# Minibinder design against biotin carboxyl carrier protein

The target is the bacterial biotin carboxyl carrier protein of acetyl-CoA carboxylase.

Target sequence: MAKKKVKAKMSGVFYRRPAPEEPAYCEVGDVVKKKQVLALLETMKVFQKVKSTADGKIVEILAENEQPLKDGDVMFIIETE

Starting minibinder: PSAEAIIELFEALAKIILQAYQEAEEEAENNGGDDDDGDDDNEDLQFFLLLHQQLWEPYEFLKRRAQ

Predicted starting complex, target first:
Amino acid sequence: MAKKKVKAKMSGVFYRRPAPEEPAYCEVGDVVKKKQVLALLETMKVFQKVKSTADGKIVEILAENEQPLKDGDVMFIIETE
Amino acid sequence: PSAEAIIELFEALAKIILQAYQEAEEEAENNGGDDDDGDDDNEDLQFFLLLHQQLWEPYEFLKRRAQ
Repeated sequence: MAKKKVKAKMSGVFYRRPAPEEPAYCEVGDVVKKKQVLALLETMKVFQKVKSTADGKIVEILAENEQPLKDGDVMFIIETE
Repeated sequence: PSAEAIIELFEALAKIILQAYQEAEEEAENNGGDDDDGDDDNEDLQFFLLLHQQLWEPYEFLKRRAQ
């Protein structure tokens, strides 16, 4: 089976949830669809939605809530098929 | 002009750039189907990412000095 890496396209701060009192967008083991929102990346006070690049199952989440990320850092690994 | 005012200007510029990036990304998705192979070659997306990078470095420098 193929694995797809979802990488940060720009530097910013990773958020697992849309607000502090809300549940996370996803967890390891979740089945997700292409374009499904998985997280937020805040850069210069602007939030960008992190969307899945494929249909599949989340097998790893490599960033922690509120973690600063750099361009190119892997956030999710999705198993396709 | 204060460092705070300059930081706010960068944040406003970032908002404009990232909105344009999002619109270009949606347009590329609608035109390119479901394949992943087109995004790295999209000149508009790469241009907006370059602009973001040019704002990010001085923004971070100013944020460090404001602390």

All structures and binding outcomes here come from computation, not from experiment.

## Helices 1 and 3 around target M10

Trial 1 changes Y to F at position 21 and L to A at position 55. The result ranks lower than the template, meaning the best design so far, here the starting minibinder. In helix 1, binder Y21 grazes target K9, M10 and Q48, whereas F21 grazes only K9. In helix 3, binder L55 rests against target M44, a contact the short alanine cannot keep. Elsewhere, the binder gains contacts with target K49 and M10 but loses others with V46 and K35. Reduced nonpolar cover of target M44 is a plausible cost, though neither substitution is tested alone.

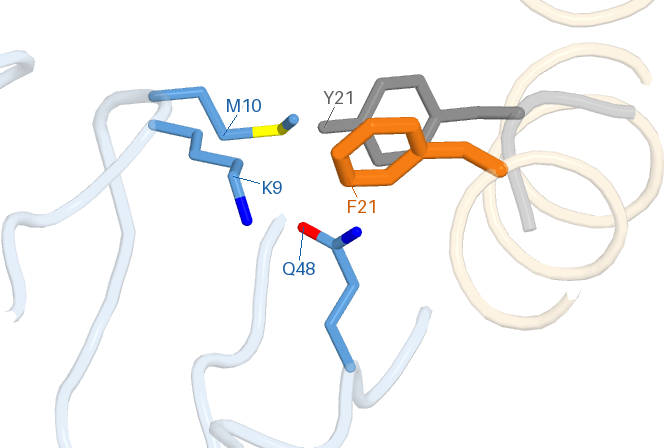
Y to F at binder position 21 near target K9, M10 and Q48, with the old side chain gray, the new one orange and target residues blue. These views use one predicted model apiece and draw its polar contacts as dashes; the discussion ignores those that don't recur across predictions.

Trial 2, L to T at position 49, is predicted to weaken binding. Both side chains only brush target K9 and M10. Binder L18 picks up target T43 and binder Y21 settles against target M10, while binder K15 leaves target V46. These shifts give no clear cause. Threonine is less hydrophobic than leucine and less suited to a helix, and either property could matter.

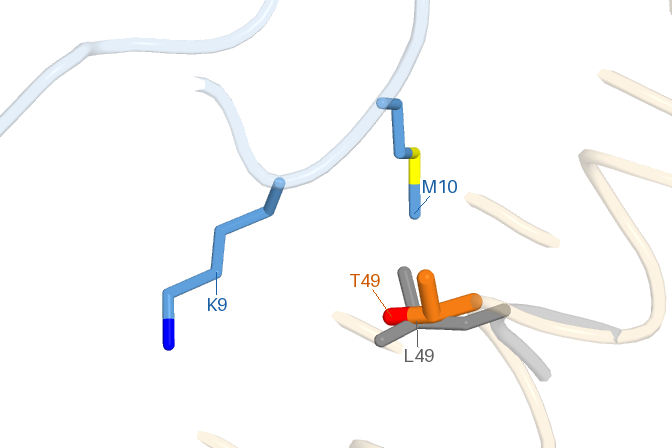
L to T at binder position 49, beside target K9 and M10.

## Helix 1 and its neighbours, facing target K35 and M44

Trial 3 combines E to R at position 29 with D to S at position 36, and ranks worse. Binder R29 lies against target K35 as the glutamate does, but brings a positive charge close to target K51. Binder D36 forms salt bridges with target K4 and K34, while serine holds no lasting contact. Both substitutions remove negative charge opposite a lysine-rich surface, so either or both may contribute.

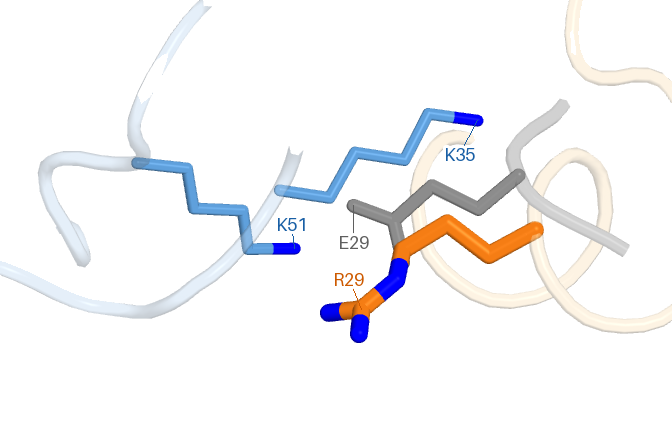
E to R at binder position 29 near target K35 and K51, with the old binder overlaid on the new pose.

With A to P at position 14, trial 4 ranks far lower. Binder A14 sits against target M44, but the proline variant has no reliably predicted placement on the target. Proline lacks the backbone NH needed for helical hydrogen bonding, so it probably distorts helix 1 just where it meets the methionine.

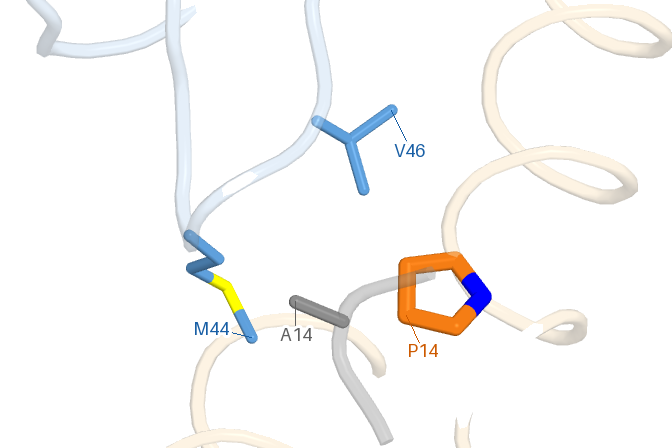
A to P at binder position 14, with target M44 and V46.

Trial 5 changes E to I at position 29 and Y to H at position 59, giving what is expected to be a much weaker binder. In the template, binder E29 touches target K35 and binder Y59 covers target M44. The variant's docking is too uncertain for new contacts to be read. The smaller, more polar histidine may cover methionine poorly, and isoleucine removes a charge near a lysine, but their effects cannot be separated.

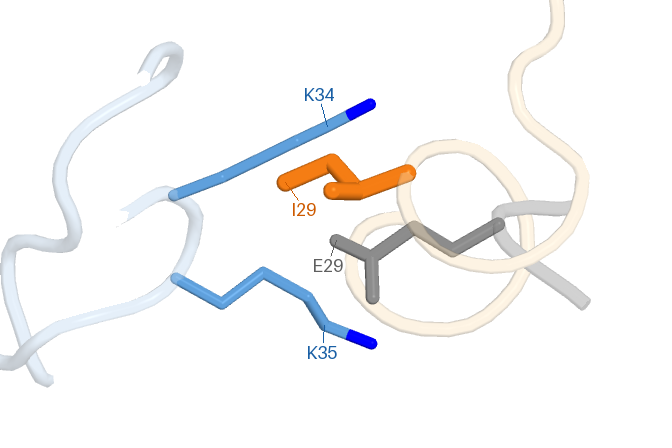
E to I at binder position 29, with target K34 and K35.

In trial 6, E to Y at position 29 and L to W at position 49 are together predicted to weaken binding greatly. Again, no dependable arrangement of the complex emerges. Large aromatic rings replace a glutamate lying along target K35 and a leucine at the fringe of target K9 and M10. Crowding at either site is possible, but there are no contacts to confirm it.

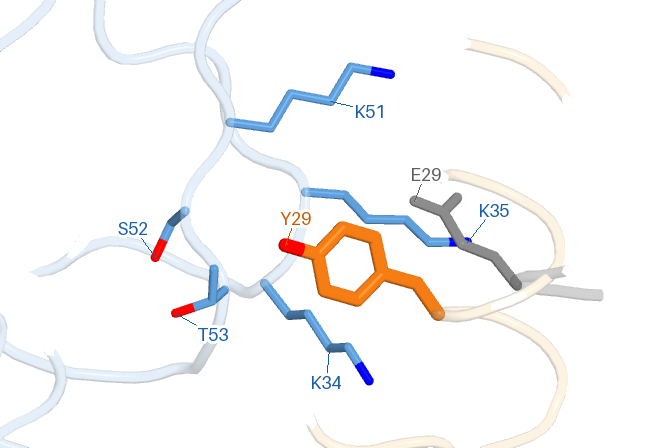
E to Y at binder position 29, among target K34, K35, K51, S52 and T53.

Trial 7 pairs E to A at position 29 with D to N at position 34, and ranks about the same. Binder A29 still meets target K35. In the binder's loop, the glancing contact of D34 with target K34 becomes a backbone hydrogen bond from N34. The charge at position 29 thus seems dispensable here, unless the new bond offsets its loss. The starting design remains the template.

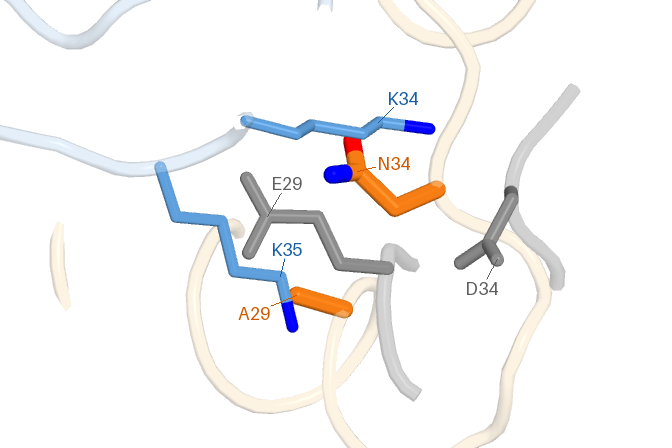
E to A at binder position 29 and D to N at position 34, beside target K34 and K35.

## Helix 3 and the surroundings of target M44

Trial 8 changes N to R at position 30 and Q to K at position 53, and ranks higher. Neither binder position has a persistent target contact before or after, so the contacts do not explain the gain. Positive charges might help stabilize this very acidic binder, but that is conjecture. Both substitutions enter the template.

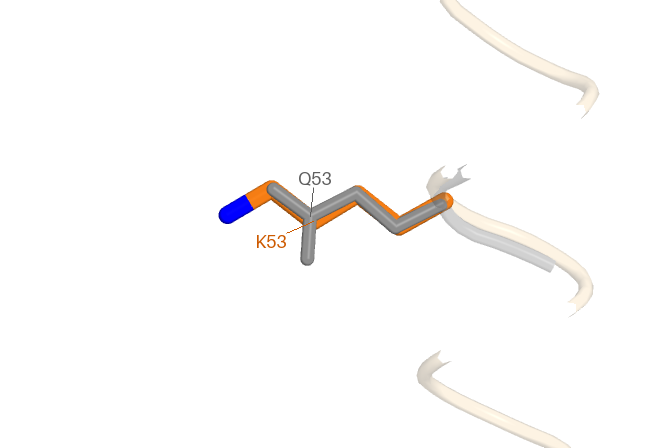
Q to K at binder position 53, with no target residue near enough to draw.

Q to N at position 22 and W to Y at position 56 make up trial 9, which is predicted to strengthen binding. Binder Q22 has no regular partner, whereas the shorter N22 hydrogen-bonds to target Q48. Binder Y56 keeps the tryptophan's packing against target S11 and M44, and binder Y21 gains a hydrogen bond to target K9. The added polar contacts are a likely benefit, although the smaller ring may also help. Both substitutions are carried forward.

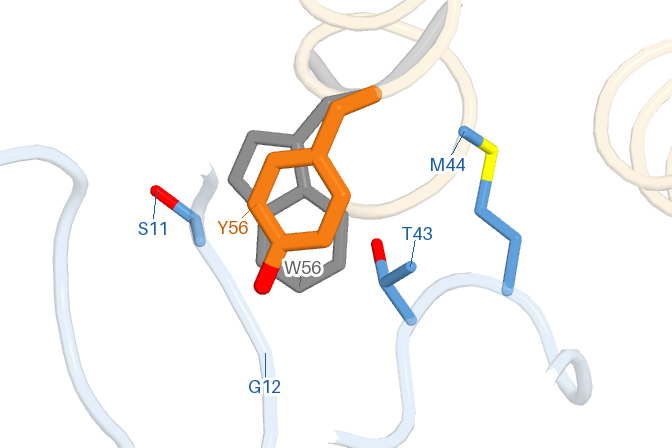
W to Y at binder position 56, with target S11, G12, T43 and M44.

Trial 10 changes D to E at position 35 and Y to W at position 59, leaving the ranking essentially unchanged. Binder E35 makes a backbone hydrogen bond to target K34, which the aspartate only skims. Binder W59 lies on target M44 as tyrosine does, and binder K15 comes against target V46. Position 59 appears to accept a larger ring, but the extra contacts bring no net gain, and the pair is not kept.

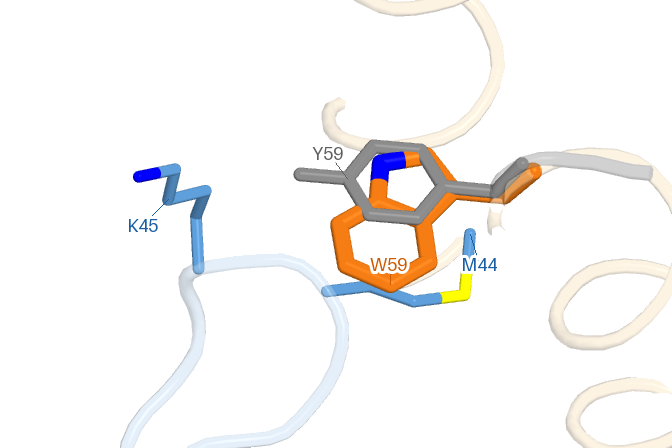
Y to W at binder position 59, next to target M44 and K45.

Trial 11, H to Y at position 52, ranks far worse. Binder H52 nestles against target M10, T43 and M44 and hydrogen-bonds to T43. Tyrosine retains all of this and adds a hydrogen bond to the backbone of target S11, while binder K53 gains a salt bridge to target D71. The contacts therefore do not account for the drop. Since this substitution acts alone, the position is clearly sensitive, perhaps because the longer side chain strains a close fit.

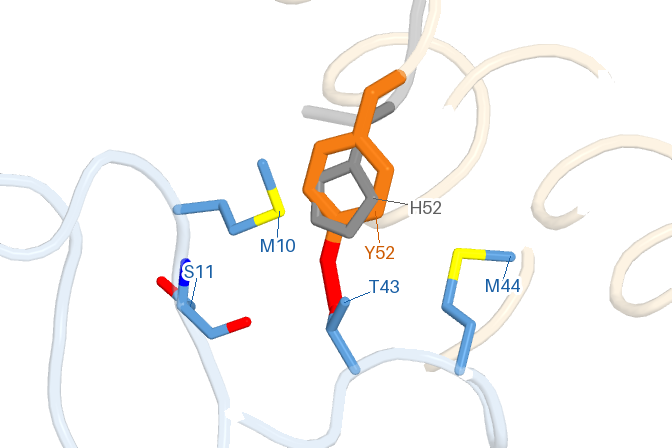
H to Y at binder position 52, among target M10, S11, T43 and M44.

With P to R at position 58, the design in trial 12 is expected to be a stronger binder. Neither residue holds a contact with the target, but binder K63 no longer sits close to the like charge of target K45. Replacing proline may make helix 3 more regular and ease that repulsion, in which case losing proline would matter more than gaining arginine. R58 joins the template.

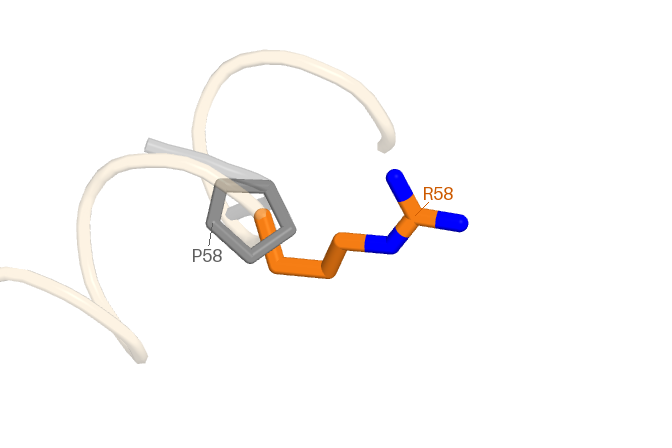
P to R at binder position 58, with no target residue within drawing range.

## Helix 2 beside target K9

Trial 13 changes D to I at position 39 and ranks about level with the template, which stays as it is. Binder D39 forms a salt bridge with target K9, whereas isoleucine scarcely reaches it. The hydrogen bond from binder Y21 to the same lysine also disappears. These polar links seem to contribute little, as is common for surface interactions that compete with water.

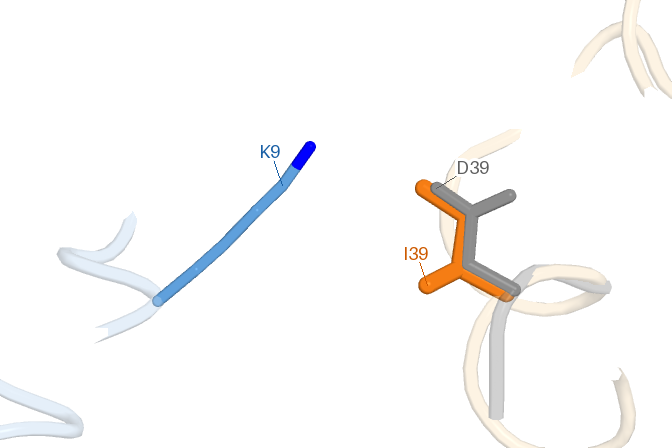
D to I at binder position 39, beside target K9.

## Helix 1 against target M10, V46 and Q48

In trial 14, E to Y at position 11 with L to M at position 18 ranks lower. Binder Y11 keeps the glutamate's contacts with target M44 and K45, and binder M18 keeps the leucine's with target M10, V46 and Q48. Unchanged partners leave the result unexplained. Losing a negative charge beside a lysine could be costly, as could ordering the more flexible methionine.

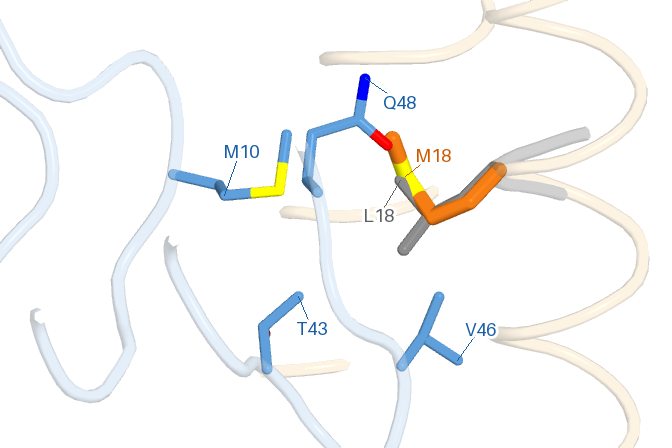
L to M at binder position 18, with target M10, T43, V46 and Q48.

Trial 15 changes L to Y at position 18 and E to D at position 29, and is predicted to weaken binding sharply. Binder Y18 stays against target V46 and Q48 and hydrogen-bonds to the backbone of target K49, but loses target M10. The bond from binder N22 to target Q48 also goes. Because binder D29 preserves both the packing and the salt bridge with target K35, the bulky tyrosine is the likelier cause, though it is not isolated.

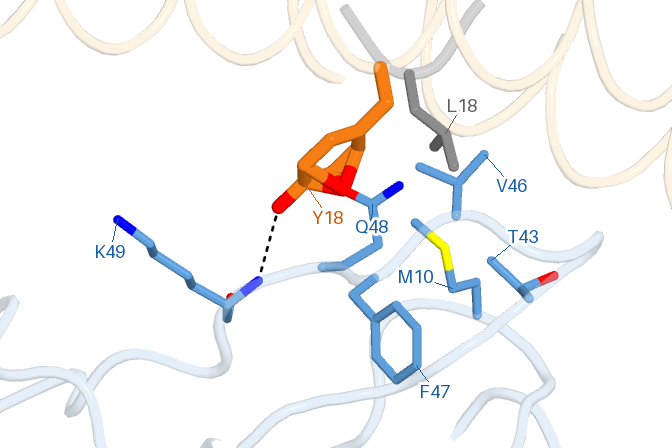
L to Y at binder position 18, with target residues including M10, V46, Q48 and K49.

L to R at position 18, in trial 16, ranks far lower. Arginine touches target V46 and Q48 and hydrogen-bonds to the latter, but it too gives up target M10. Binder N22, E25 and H52 lose their polar links to target Q48, K9 and T43, respectively. New contacts from binder K53 to target M10 and D71, and from binder Y56 to target T43, do not compensate. A long, charged side chain on this largely nonpolar patch appears to unsettle both helices 1 and 3.

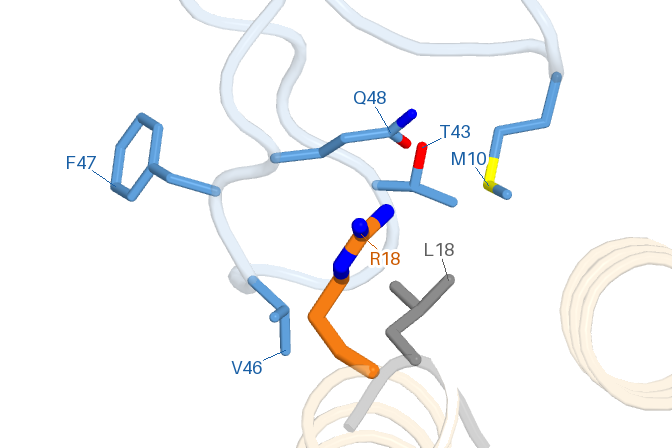
L to R at binder position 18, with target M10, T43, V46, F47 and Q48.

Trial 17 combines L to I at position 18 with L to S at position 50, and predicted binding is about unchanged. Binder I18 holds target M10 and V46 but lets go of Q48, while binder Y21 and L49 close in on target M10. Binder position 50 has no stable target contact with either residue. Isoleucine seems to preserve the important nonpolar packing, but the pair is not adopted.

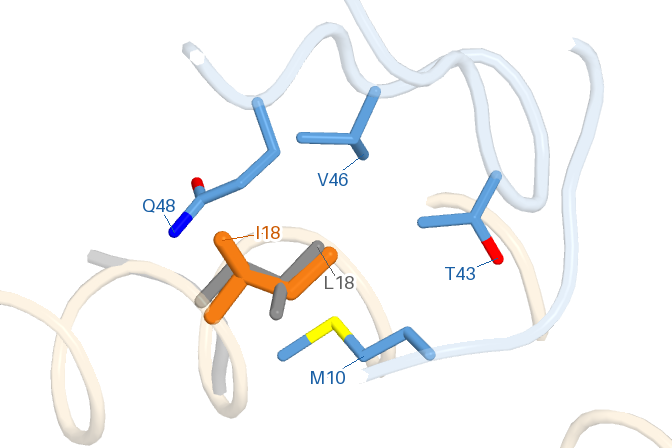
L to I at binder position 18, with target M10, T43, V46 and Q48.

Trial 18 changes L to I at position 18 and E to P at position 43, and ranks roughly equal to the template, which is retained. Binder I18 again meets target M10 and V46, with binder Y21 and L49 also against M10. Neither residue at binder position 43 engages the target. Proline may be tolerated there because it lies near the start of helix 3, where its missing NH matters less. A similar outcome with two different companion substitutions suggests that isoleucine itself is nearly neutral.

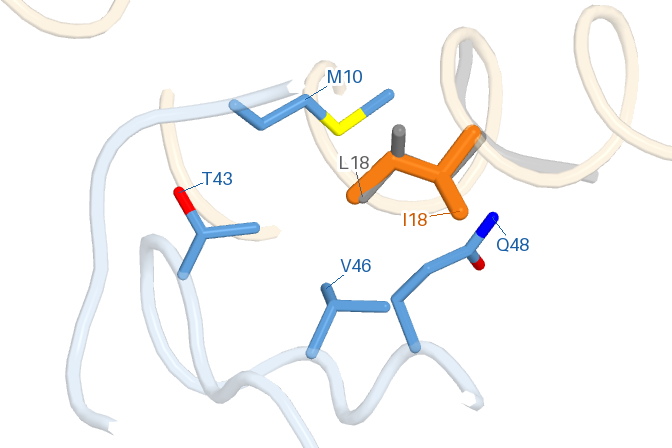
L to I at binder position 18, facing target M10, T43, V46 and Q48.

## The whole interface

The best design is the template from trial 12, which ranks far higher than the start and has a confidently predicted interface. It carries Q to N at position 22, N to R at position 30, Q to K at position 53, W to Y at position 56 and P to R at position 58.

Final minibinder: PSAEAIIELFEALAKIILQAYNEAEEEAERNGGDDDDGDDDNEDLQFFLLLHKQLYERYEFLKRRAQ

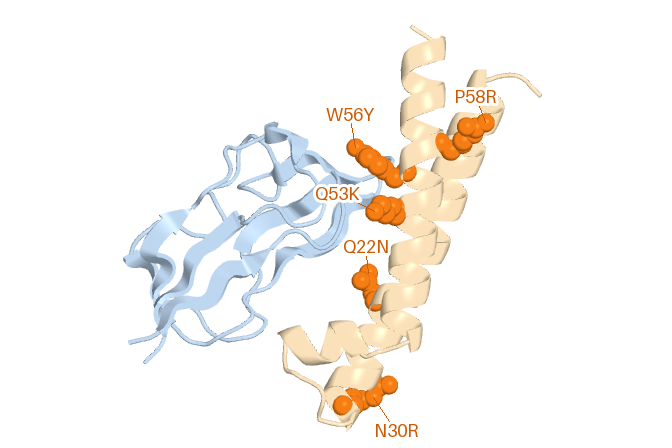
The whole final complex, with the target pale blue, the binder pale orange and side chains that differ from the start as orange spheres.

The predictions favor two helices fitted closely around target M10, M44 and V46. Binder position 18 suits a branched aliphatic residue, leucine or isoleucine, that reaches both target M10 and V46. Position 52 strongly favors histidine over tyrosine, with a hydrogen bond to target T43. Target M44 is surrounded by binder E11, A14, L55, Y56 and Y59, which supports keeping a small residue at 14, leucine at 55, and tyrosine or tryptophan at 56 and 59.

Around this core, the favored design has binder N22 bonded to target Q48 and acidic residues facing target K9, K34 and K35, although the charges at binder positions 29 and 39 appear negotiable. Positions away from the target also deserve attention, since substitutions at 30 and 53 together, and at 58 alone, improve predicted binding.

The predictions disfavor proline at binder positions 14 and 58, arginine at 18, threonine at 49 and tyrosine at 52. Tyrosine or methionine at 18, tryptophan at 49, alanine at 55, histidine at 59 and positive charge near target K51 are also suspect, but on evidence from paired substitutions only. Additional hydrogen bonds or salt bridges alone are a poor guide to predicted binding, so preserving the fit around the target's M10 and M44 comes first.